Mutating an antibody Fv against a RusA-like resolvase

The target was a RusA-like resolvase: MNPAPSESIQLELPKLADWLNLNVNLHWAPRNKRAQAWRHGTHIIARQHRLTKGFERVQIDAYVWKSSRRQYDPHNLMPTLKPVIDGLVDYGLLADDSSEYLAGPFIHHGGYGPEKLVLVIQPVRA

The starting Fv, with heavy chain (HC) and light chain (LC) each numbered sequentially: VH: QVQLVQSGAEVKKPGASVKVSCKGSGYNFFTSRLHWVRQAPGQRLEWIGEIIVPLRDPKYNQKFKGRVTLTVDISASTAYMELSSLRSEDTAVYYCAREDEEKGTLIWGQGTLVTVSS VL: DVVMTQSPLSLPVTPGEPASISCRSSQSLLSDNGKNYLNWYLQKPGQSPQLLIYGASNRESGVPDRFSGSGSGTDFTLKISRVEAEDVGVYYCMQSIELPYTFGQGTKVEIK

Computed backbone of the complex, before any changes:
């Protein structure tokens, strides 16, 4: 089922930490620090916006703002989405990130300009 | 099958505005990235702008300097391009297109001829 | 803006003969992910453009295997191994690595 537009939620996340990137080999400590910043920041921002809790199942599309395609592929930034989704789970938006509760996440090029991540969260039925 | 069906041909006078519609079907309109491109007679294809439907966040080619406005009506699965302060050099076929974001490719509507003449 | 330059601009051909179209970009179209954001379209008379090749060398589904693309970075080529009457129209290269998306001038292929 395609989600109804009036039921979708948008959540804009500023660049909470450097991006987690498939092509960048970081030591576990700096990587964990970035992941925790994305996770905790997402939780706080979800709370500030008073997002709906307890969805049965959602689809999440993430839109990345960067300068161009030249120096990244959106797919390479997929590791950033794991802690972001964990932050939404911490908030209580969905029960966990298994396929029972989550379709996706799907990642897209958002546009050009100051770096940010915009989540489009849509309720879906199984 | 993805389909983009555009509104019919328009004849306008210089200084007027035109609004071209683009109705999508066969795909999830809400999650789409849409582009507008024009082709003047004998000229190369020219990118006008894009809009990311769920964000309603348009980007424009600077060449048009605020003369173009891209909007969407999600409930109608329809995108719109409005071009104002029309000039004779704006005579062209105007296309809407849906991006396949993984490939960076476009799937095109049938085109809308806009003729600007006195 | 990335400038796209095609040659030749007009290409009369005899059916059954090969054809080759060149496209050059003013900046590299090769992303850090290893993909080239260079596409080829055919606009048949009276029709909208239709995708032939994406990523410089990948044939779109349903496109005959007589069409092939090659090249990387700034220099790209579209080849038709044996031109057929249905191949007439205007061929365009397009870059989608950055906004604004830009197109070559077009190459008009026609039967002589």
């Amino acid at each position: 089922m395609n989600p109804a537009p009036s039921e979708s939620i948008q959540l804009e996340l500023p660049k909470l930490a450097d991006w987690l990137n498939l092509n960048v080999n970081l030591h576990w400590a700096p990587r964990n620090k970035r992941a925790q910043a994305w996770r905790h920041g997402t939780h706080i921002i979800a709370r500030q916006h008073r997002l709906t809790k307890g969805f049965e199942r959602v689809q999440i599309d993430a839109y990345v703002w960067k300068s161009s395609r030249r120096q990244y592929d959106p797919h390479n930034l997929m590791p950033t989405l794991k802690p972001v989704i964990d932050g939404l789970v911490d908030y209580g938006l969905l029960a966990d990130d298994s396929s029972e509760y989550l379709a996706g996440p799907f990642i897209h090029h958002g546009g050009y300009g100051p770096e940010k991540l915009v989540l489009v969260i849509q309720p879906v039925r199984a | 099958q993805v389909q983009l069906v555009q509104s019919g041909a328009e004849v306008k006078k210089p200084g007027a505005s035109v609004k071209v519609s683009c109705k999508g079907s066969g795909y999830n309109f809400f999650t789409s990235r849409l582009h507008w491109v024009r082709q003047a007679p004998g000229q190369r294809l020219e990118w006008i702008g894009e809009i990311i439907v769920p964000l309603r966040d348009p980007k424009y080619n600077q060449k048009f300097k605020g003369r173009v406005t891209l909007t969407v009506d999600i409930s109608a699965s329809t995108a719109y391009m409005e071009l104002s302060s029309l000039r004779s050099e704006d005579t062209a076929v105007y296309y809407c297109a849906r991006e396949d974001e993984e490939k960076g490719t476009l799937i095109w509507g049938q085109g809308t001829l806009v003729t600007v003449s006195s | 803006d990335v400038v796209m330059t095609q040659s030749p601009l007009s290409l009369p051909v005899t059916p059954g003969e090969p054809a080759s179209i060149s496209c050059r970009s003013s900046q590299s179209l090769l992303s850090d992910n290893g993909k080239n954001y260079l596409n080829w379209y055919l606009q048949k008379p009276g029709q909208s453009p239709q995708l032939l090749i994406y990523g410089a060398s990948n044939r779109e589904s349903g496109v005959p295997d007589r069409f092939s693309g090659s090249g990387s970075g700034t220099d790209f080529t579209l080849k038709i191994s044996r031109v057929e009457a249905e191949d007439v129209g205007v061929y365009y290269c397009m870059q989608s690595i950055e906004l604004p998306y830009t197109f070559g001038q077009g190459t008009k292929v026609e039967i002589k």

All structures and binding outcomes described here were computed by a predictive model, not measured.

The first variant was HC P54L/L55R, in CDR-H2. The starting Fv had no reliable placement on the target, so neither Pro54 nor Leu55 had a known partner. Computed binding went down. The variant could not be placed reliably either, leaving no structural explanation, and the starting design remained the incumbent.

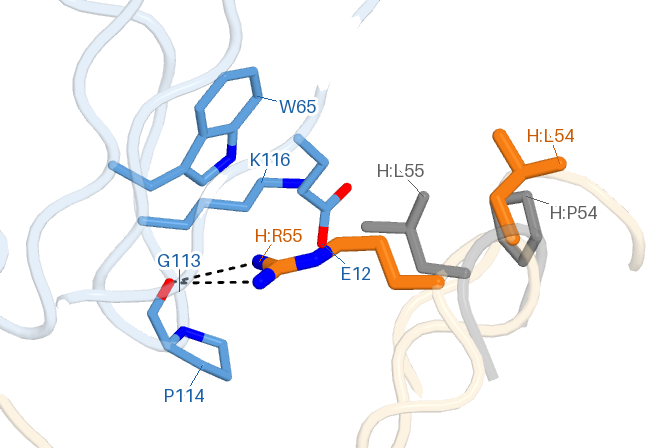
HC P54L/L55R near target Glu12, Trp65 and Lys116, with the earlier binder overlaid on the variant's pose, old side chains in gray, new ones in orange and target residues in blue. Here and below, any dashes link polar atoms that lie close in one sampled model; only those that persist from model to model count as bonds in the text.

Next, HC L55H/LC L99I replaced leucines in CDR-H2 and CDR-L3, both without assignable contacts. The pair was predicted to be deleterious. The docking stayed uncertain, and the effects of the two mutations could not be separated.

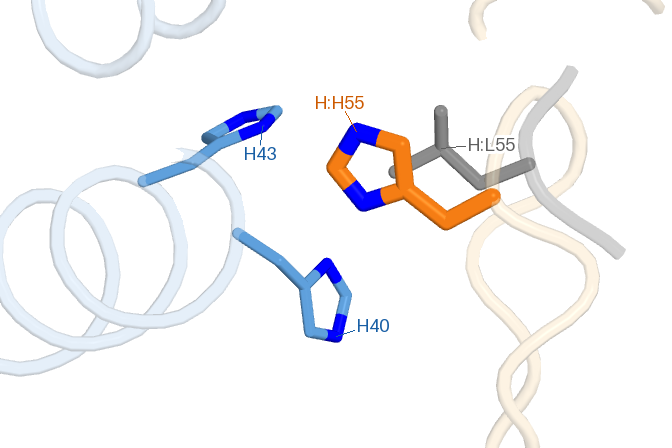
HC L55H with target His40 and His43, overlaid in the variant's pose.

HC I52P/D57F changed two CDR-H2 residues whose partners were likewise undefined. Predicted binding was reduced, and again no dependable pose emerged. Proline may have strained the loop, but there were no contacts to test that idea against.

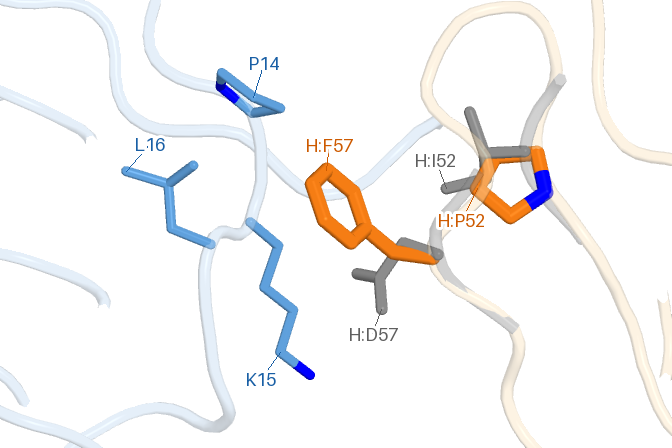
HC I52P/D57F with target Pro14, Lys15 and Leu16, overlaid in the variant's pose.

LC Q27W put a large aromatic into CDR-L1, in place of a glutamine with no established contact. Computed binding fell. The added hydrophobic surface did not settle the Fv on any one site.

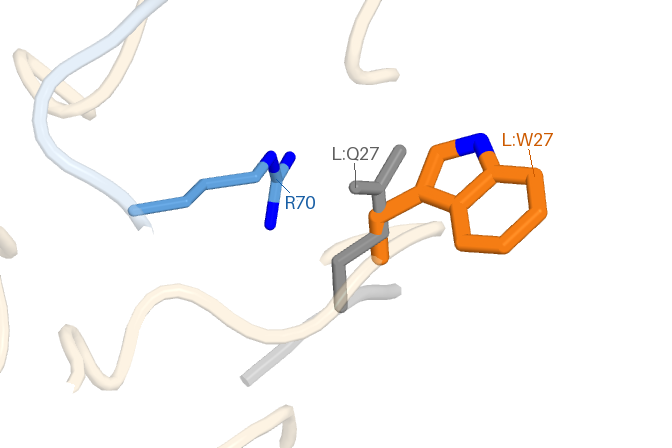
LC Q27W with target Arg70.

HC R33Y exchanged a CDR-H1 arginine, also without a defined partner, for tyrosine. This was predicted to destabilize the complex. With the binding mode still unresolved, the cause was unclear.

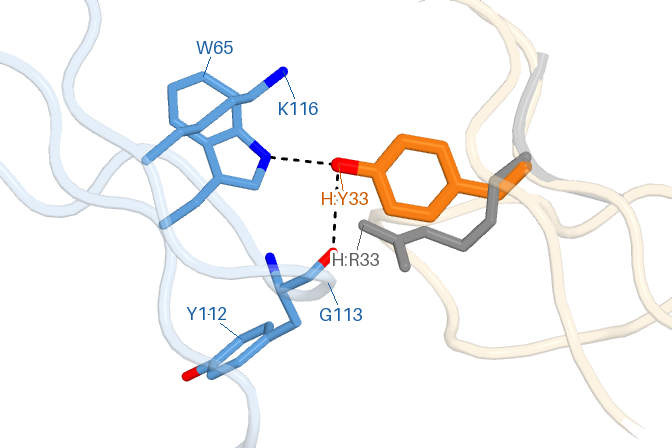
HC R33Y with target Trp65, Tyr112 and Lys116, overlaid in the variant's pose.

LC L99Q gave the CDR-L3 leucine, still unplaced against the target, a polar replacement of similar size. Predicted binding improved, and the variant became the incumbent. The Fv now adopted a well-defined pose, with LC Gln99 resting against target Tyr112. An amide can lie against an aromatic ring while remaining hydrated, which may suit this target loop better than a branched hydrocarbon does. Whatever the mechanism, the gain belonged to this single mutation.

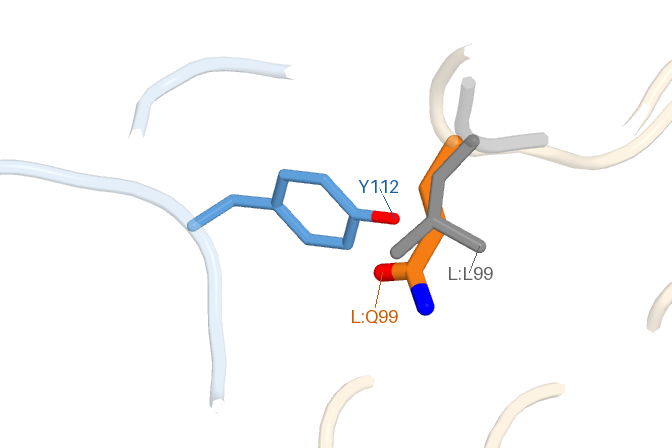
LC L99Q with target Tyr112.

On that background came HC R33W/L55E. HC Arg33 had hydrogen-bonded to the backbone of target His109 and Gly110 and leaned on His109, while HC Leu55 lay against target Gln10 and Trp65. Computed binding dropped sharply, and the defined pose was lost. Tryptophan probably could not reproduce the arginine's hydrogen bonds, and glutamate brought a charge to a spot where leucine had covered an aromatic ring. Either could have been responsible.

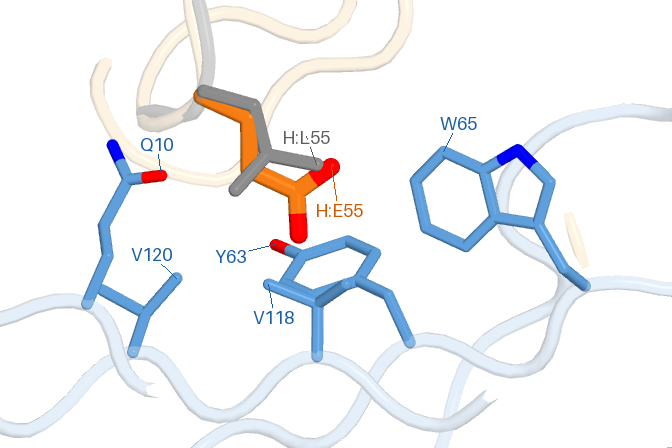
HC L55E overlaid on the earlier pose, with target Gln10, Tyr63 and Trp65.

HC P54Y altered a proline whose ring sat against target Tyr63 and Val120 and whose backbone hydrogen-bonded to target Gln10. The mutation was predicted to be strongly deleterious, and the Fv no longer docked consistently. This part of CDR-H2 lay close against the target's strands, so a tyrosine ring most likely had too little room.

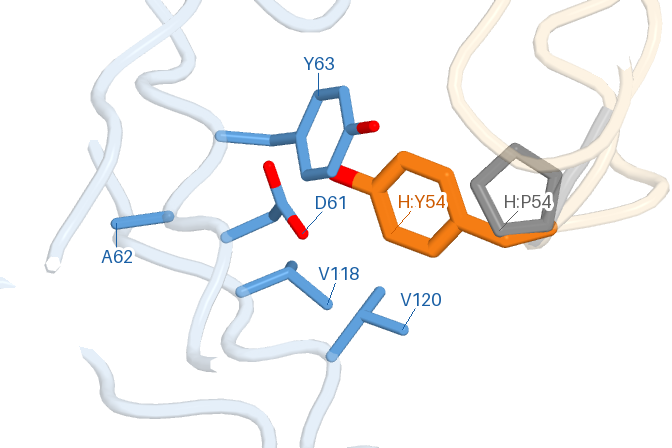
HC P54Y overlaid on the earlier pose, with target Asp61, Tyr63 and Val120.

HC I52L/P54H changed the same proline together with Ile52, which contacted target Tyr63 and Gly110. Predicted binding was reduced. No trustworthy pose remained. Histidine may have crowded the strands as proposed for tyrosine, although the altered branching at position 52 could also have spoiled the fit.

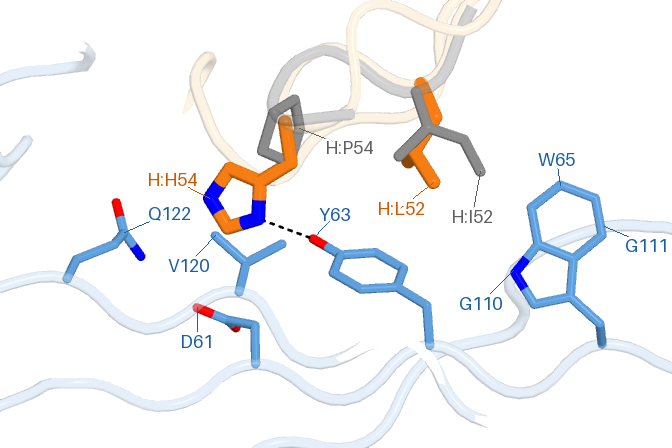
HC I52L/P54H with target Tyr63, Gly110 and Val120.

HC F30Y/R33K made two conservative changes in CDR-H1. Phe30 had been nestled against target Ser8, Val120 and Gln122, and Arg33 held the backbone of target His109 and Gly110. Computed binding went up markedly, making this the incumbent, with LC L99Q retained. HC Tyr30 kept the ring's packing and added a hydrogen bond to target Ser8, while HC Lys33 kept only the bond to the His109 backbone. The light chain adjusted too. The LC Leu30 backbone gained a hydrogen bond to target Arg70 as LC Gln27 lost one, LC Ser31 switched from the backbone of target Arg70 to that of Gln71, and LC Tyr37 came against Gln71. HC Leu55 drew away from target Gln10. The new hydroxyl offered an attractive explanation, but its share could not be separated from that of the lysine.

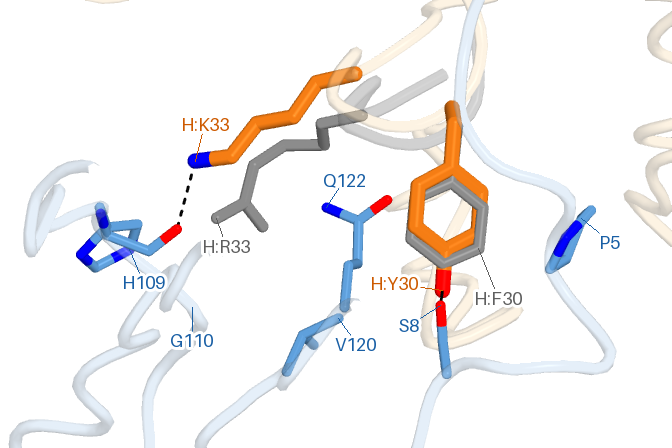
HC F30Y/R33K with target Ser8, His109, Gly110, Val120 and Gln122.

HC Y30L/E101D removed that tyrosine, with its packing and its bond to target Ser8, and shortened a CDR-H3 glutamate. HC Glu101 had lain against target His108, hydrogen-bonding to it and to the His109 backbone. The variant was predicted to destabilize the complex severely, and its placement became uncertain. Leucine lacks both ring and hydroxyl, and aspartate may have fallen short of the histidines, so two anchors were plausibly weakened at once.

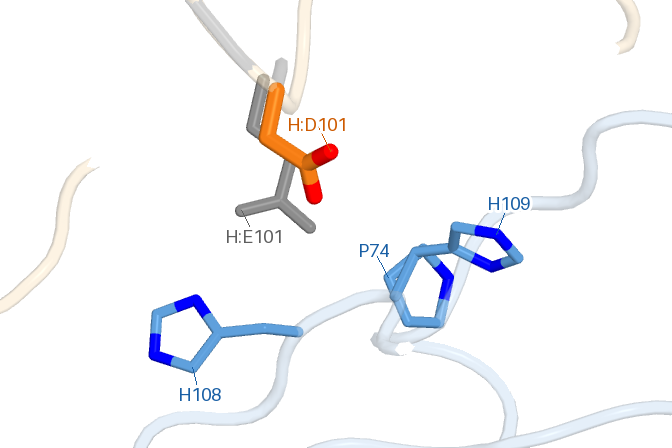
HC E101D overlaid on the earlier pose, with target Pro74, His108 and His109.

HC K33R/LC I97L restored arginine where lysine bonded to the target His109 backbone, and changed a CDR-L3 isoleucine that packed against target Arg70 and shared a main-chain hydrogen bond with Gln71. Predicted binding was greatly reduced. HC Arg33 still reached His109, but LC Leu97 merely touched Gln71, and the hydrogen bonds from LC Ser28, Leu30 and Ser31 to target Arg70 and Gln71 disappeared. The losses clustered in the light chain, suggesting that the β-branched isoleucine had kept this target loop in register, though the arginine could not be cleared of blame.

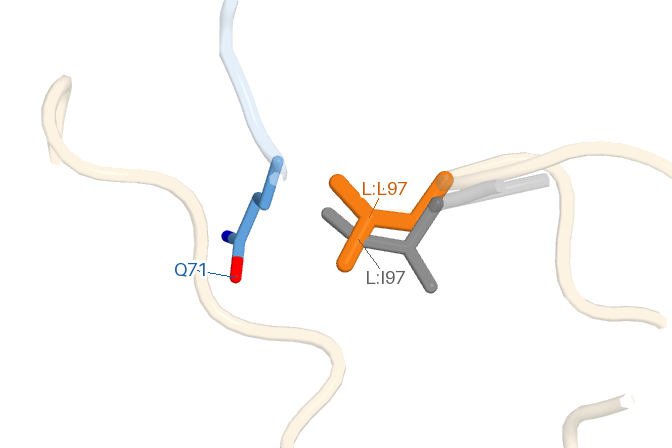
LC I97L with target Gln71, overlaid in the variant's pose.

HC N28T/LC S28Q involved an asparagine with no persistent target contact and a serine that bonded to target Arg70 through its backbone. Computed binding went down steeply. HC Thr28 also found no steady partner and LC Gln28 kept the backbone bond, yet the pose shifted. HC Lys33 moved its bond from the backbone of target His109 to that of Gly110, HC Leu55 traded target Tyr63 for Gln10, HC Ile52 picked up target Trp65, and LC Leu30 lost its bond to Arg70. The mutated residues' own contacts did not explain the penalty; an effect on loop shape was possible.

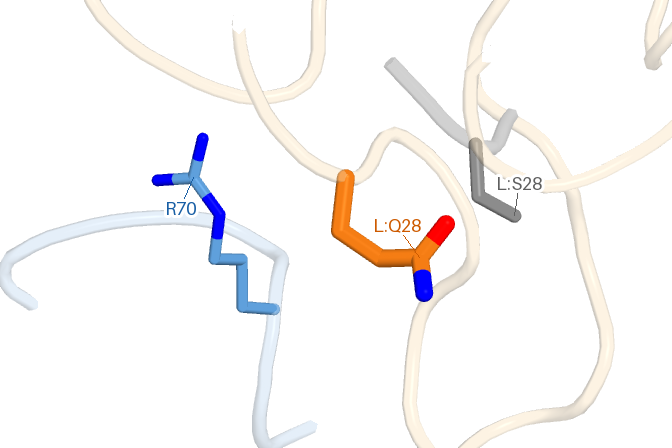
LC S28Q with target Arg70.

HC K33N/LC Y101L replaced two hydrogen-bonding residues, the lysine directed at the target His109 backbone and a CDR-L3 tyrosine directed at target Gln71. The combination was predicted to be highly deleterious and gave no reliable pose. Asparagine was probably too short to stand in for lysine, while leucine gave up both the hydroxyl and the aromatic bulk that may have supported CDR-L3.

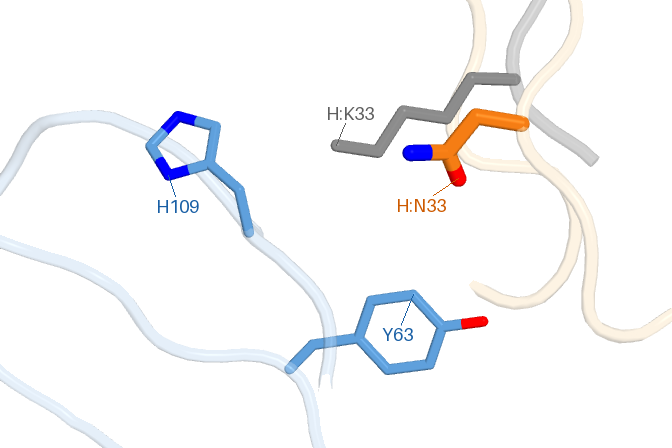
HC K33N with target Tyr63 and His109.

HC P54G/LC E98R took away the proline ring beside target Tyr63 and Val120 and reversed the charge of a CDR-L3 glutamate that only grazed target Arg69 and Arg70. A large fall in computed binding followed, and the docking became ambiguous. An arginine next to two target arginines would be expected to repel them, and glycine may have made CDR-H2 too flexible.

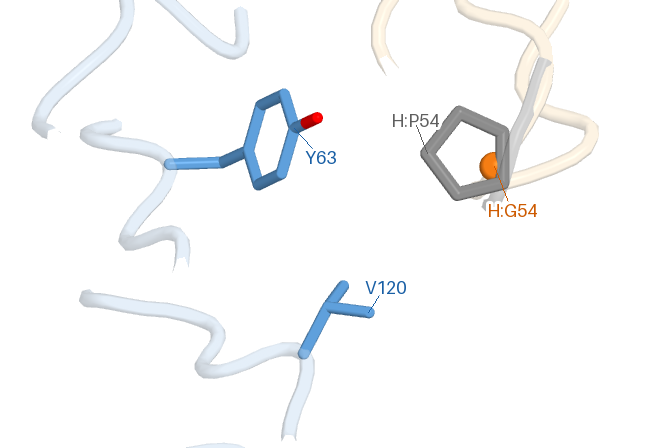
HC P54G overlaid on the earlier pose, with target Tyr63 and Val120.

HC N28Q/LC Y101Q lengthened the asparagine that lacked a steady partner and replaced the tyrosine bonded to target Gln71. Predicted binding was much reduced, with no settled pose to inspect. Both a polar and a nonpolar replacement for LC Tyr101 had now accompanied large losses, hinting that the ring mattered. However, both changes at HC Asn28 had done so too, and neither position was tested alone.

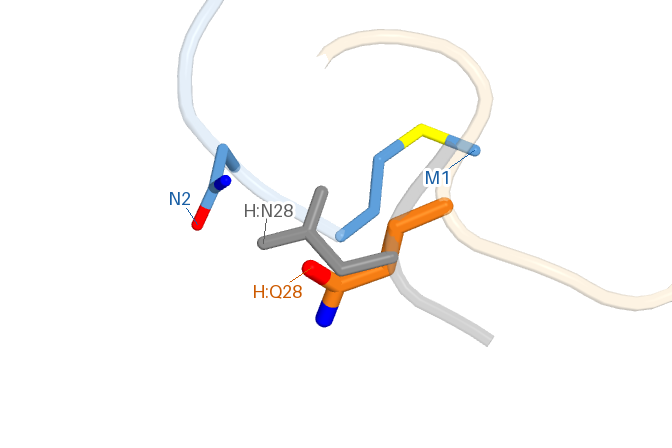
HC N28Q with target Met1 and Asn2.

HC P54A/G104N trimmed the proline that contacted target Gln10, Tyr63 and Val120, and added a side chain to a CDR-H3 glycine with no lasting contact. The pair was predicted to stabilize the complex and became the incumbent. HC Ala54 preserved the backbone bond to Gln10 but gave up the packing on Tyr63 and Val120, and HC Asn104 just brushed target Gln71. The hydrogen bonds from HC Lys33 to target His109 and from LC Tyr101 to target Gln71 were also lost, so the contacts did not account for the gain. Alanine may have fitted the tight space without glycine's flexibility, or asparagine may have favored a useful CDR-H3 conformation.

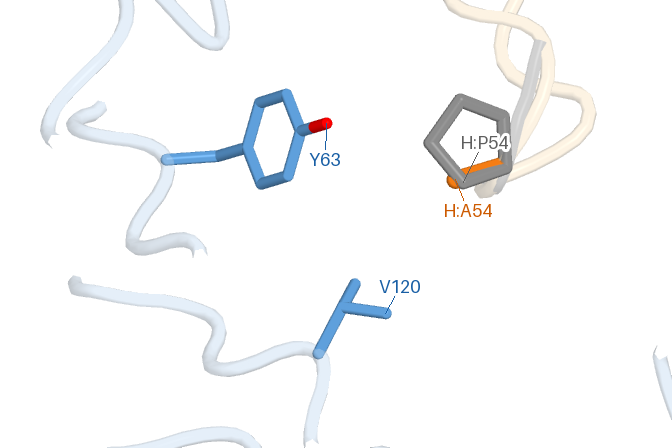
HC P54A with target Tyr63 and Val120.

The best design overall carried HC F30Y/R33K/P54A/G104N and LC L99Q. Its predicted binding was greatly improved over the start, and its interface was modelled with confidence.

Its sequence was: VH: QVQLVQSGAEVKKPGASVKVSCKGSGYNFYTSKLHWVRQAPGQRLEWIGEIIVALRDPKYNQKFKGRVTLTVDISASTAYMELSSLRSEDTAVYYCAREDEEKNTLIWGQGTLVTVSS VL: DVVMTQSPLSLPVTPGEPASISCRSSQSLLSDNGKNYLNWYLQKPGQSPQLLIYGASNRESGVPDRFSGSGSGTDFTLKISRVEAEDVGVYYCMQSIEQPYTFGQGTKVEIK

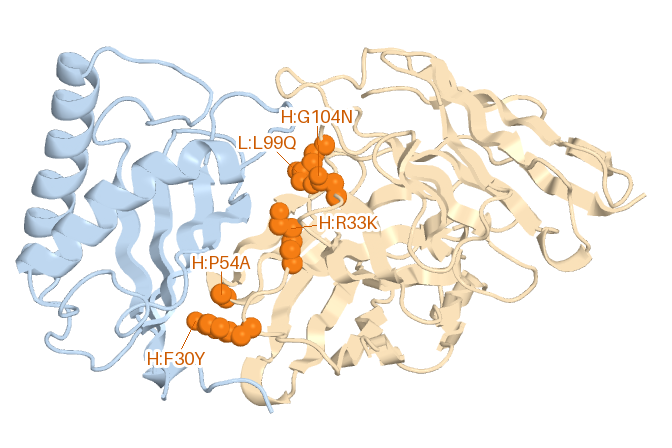
The whole final complex, with the target in pale blue, the binder in pale orange and side chains that differ from the start as orange spheres.

Taken together, the predictions favored a heavy chain fitted closely against the target's strands. At HC 30 they favored tyrosine, whose ring covered target Pro5, Ser8, Val120 and Gln122 and which hydrogen-bonded to Ser8, with framework HC Ile74 also touching Pro5. Aliphatic side chains suited the aromatic patch, HC Ile52 lying on target Tyr63 and Gly110 and HC Leu55 on Tyr63 and Trp65. HC 54, bonded through its backbone to target Gln10, was best kept compact, as alanine or proline. Long polar side chains completed this half, with HC Glu101 reaching target His108 and HC Lys59 the Gly110 backbone. The best variants had lysine at HC 33, although its hydrogen bond did not persist.

In the light chain, the predictions favored a hold on the target loop from Arg69 to Asp73 that relied heavily on main-chain hydrogen bonds, and so probably on loop shape. LC Ser28 and Leu30 bonded to target Arg70, LC Ser31 and Tyr37 engaged Gln71, and the β-branched LC Ile97 contacted both. Charges were complementary, with LC Lys35 forming a salt bridge to target Asp73 and LC Glu98 lying against Arg69. Glutamine at LC 99 was the only mutation predicted to help on its own, though its contact with target Tyr112 was not among those defining the final interface.

The clearest thing to avoid was a bulky ring at HC 54. With less certainty, since most came in pairs, the predictions also disfavored glycine there, uncharged residues at HC 33, charged or polar ones at HC 55, a shorter acid at HC 101, leucine at LC 97, a positive charge at LC 98, and loss of the tyrosines at HC 30 and LC 101. Even residues that offered the target no side chain, such as HC Asn28 and LC Ser28, could not be assumed free to change.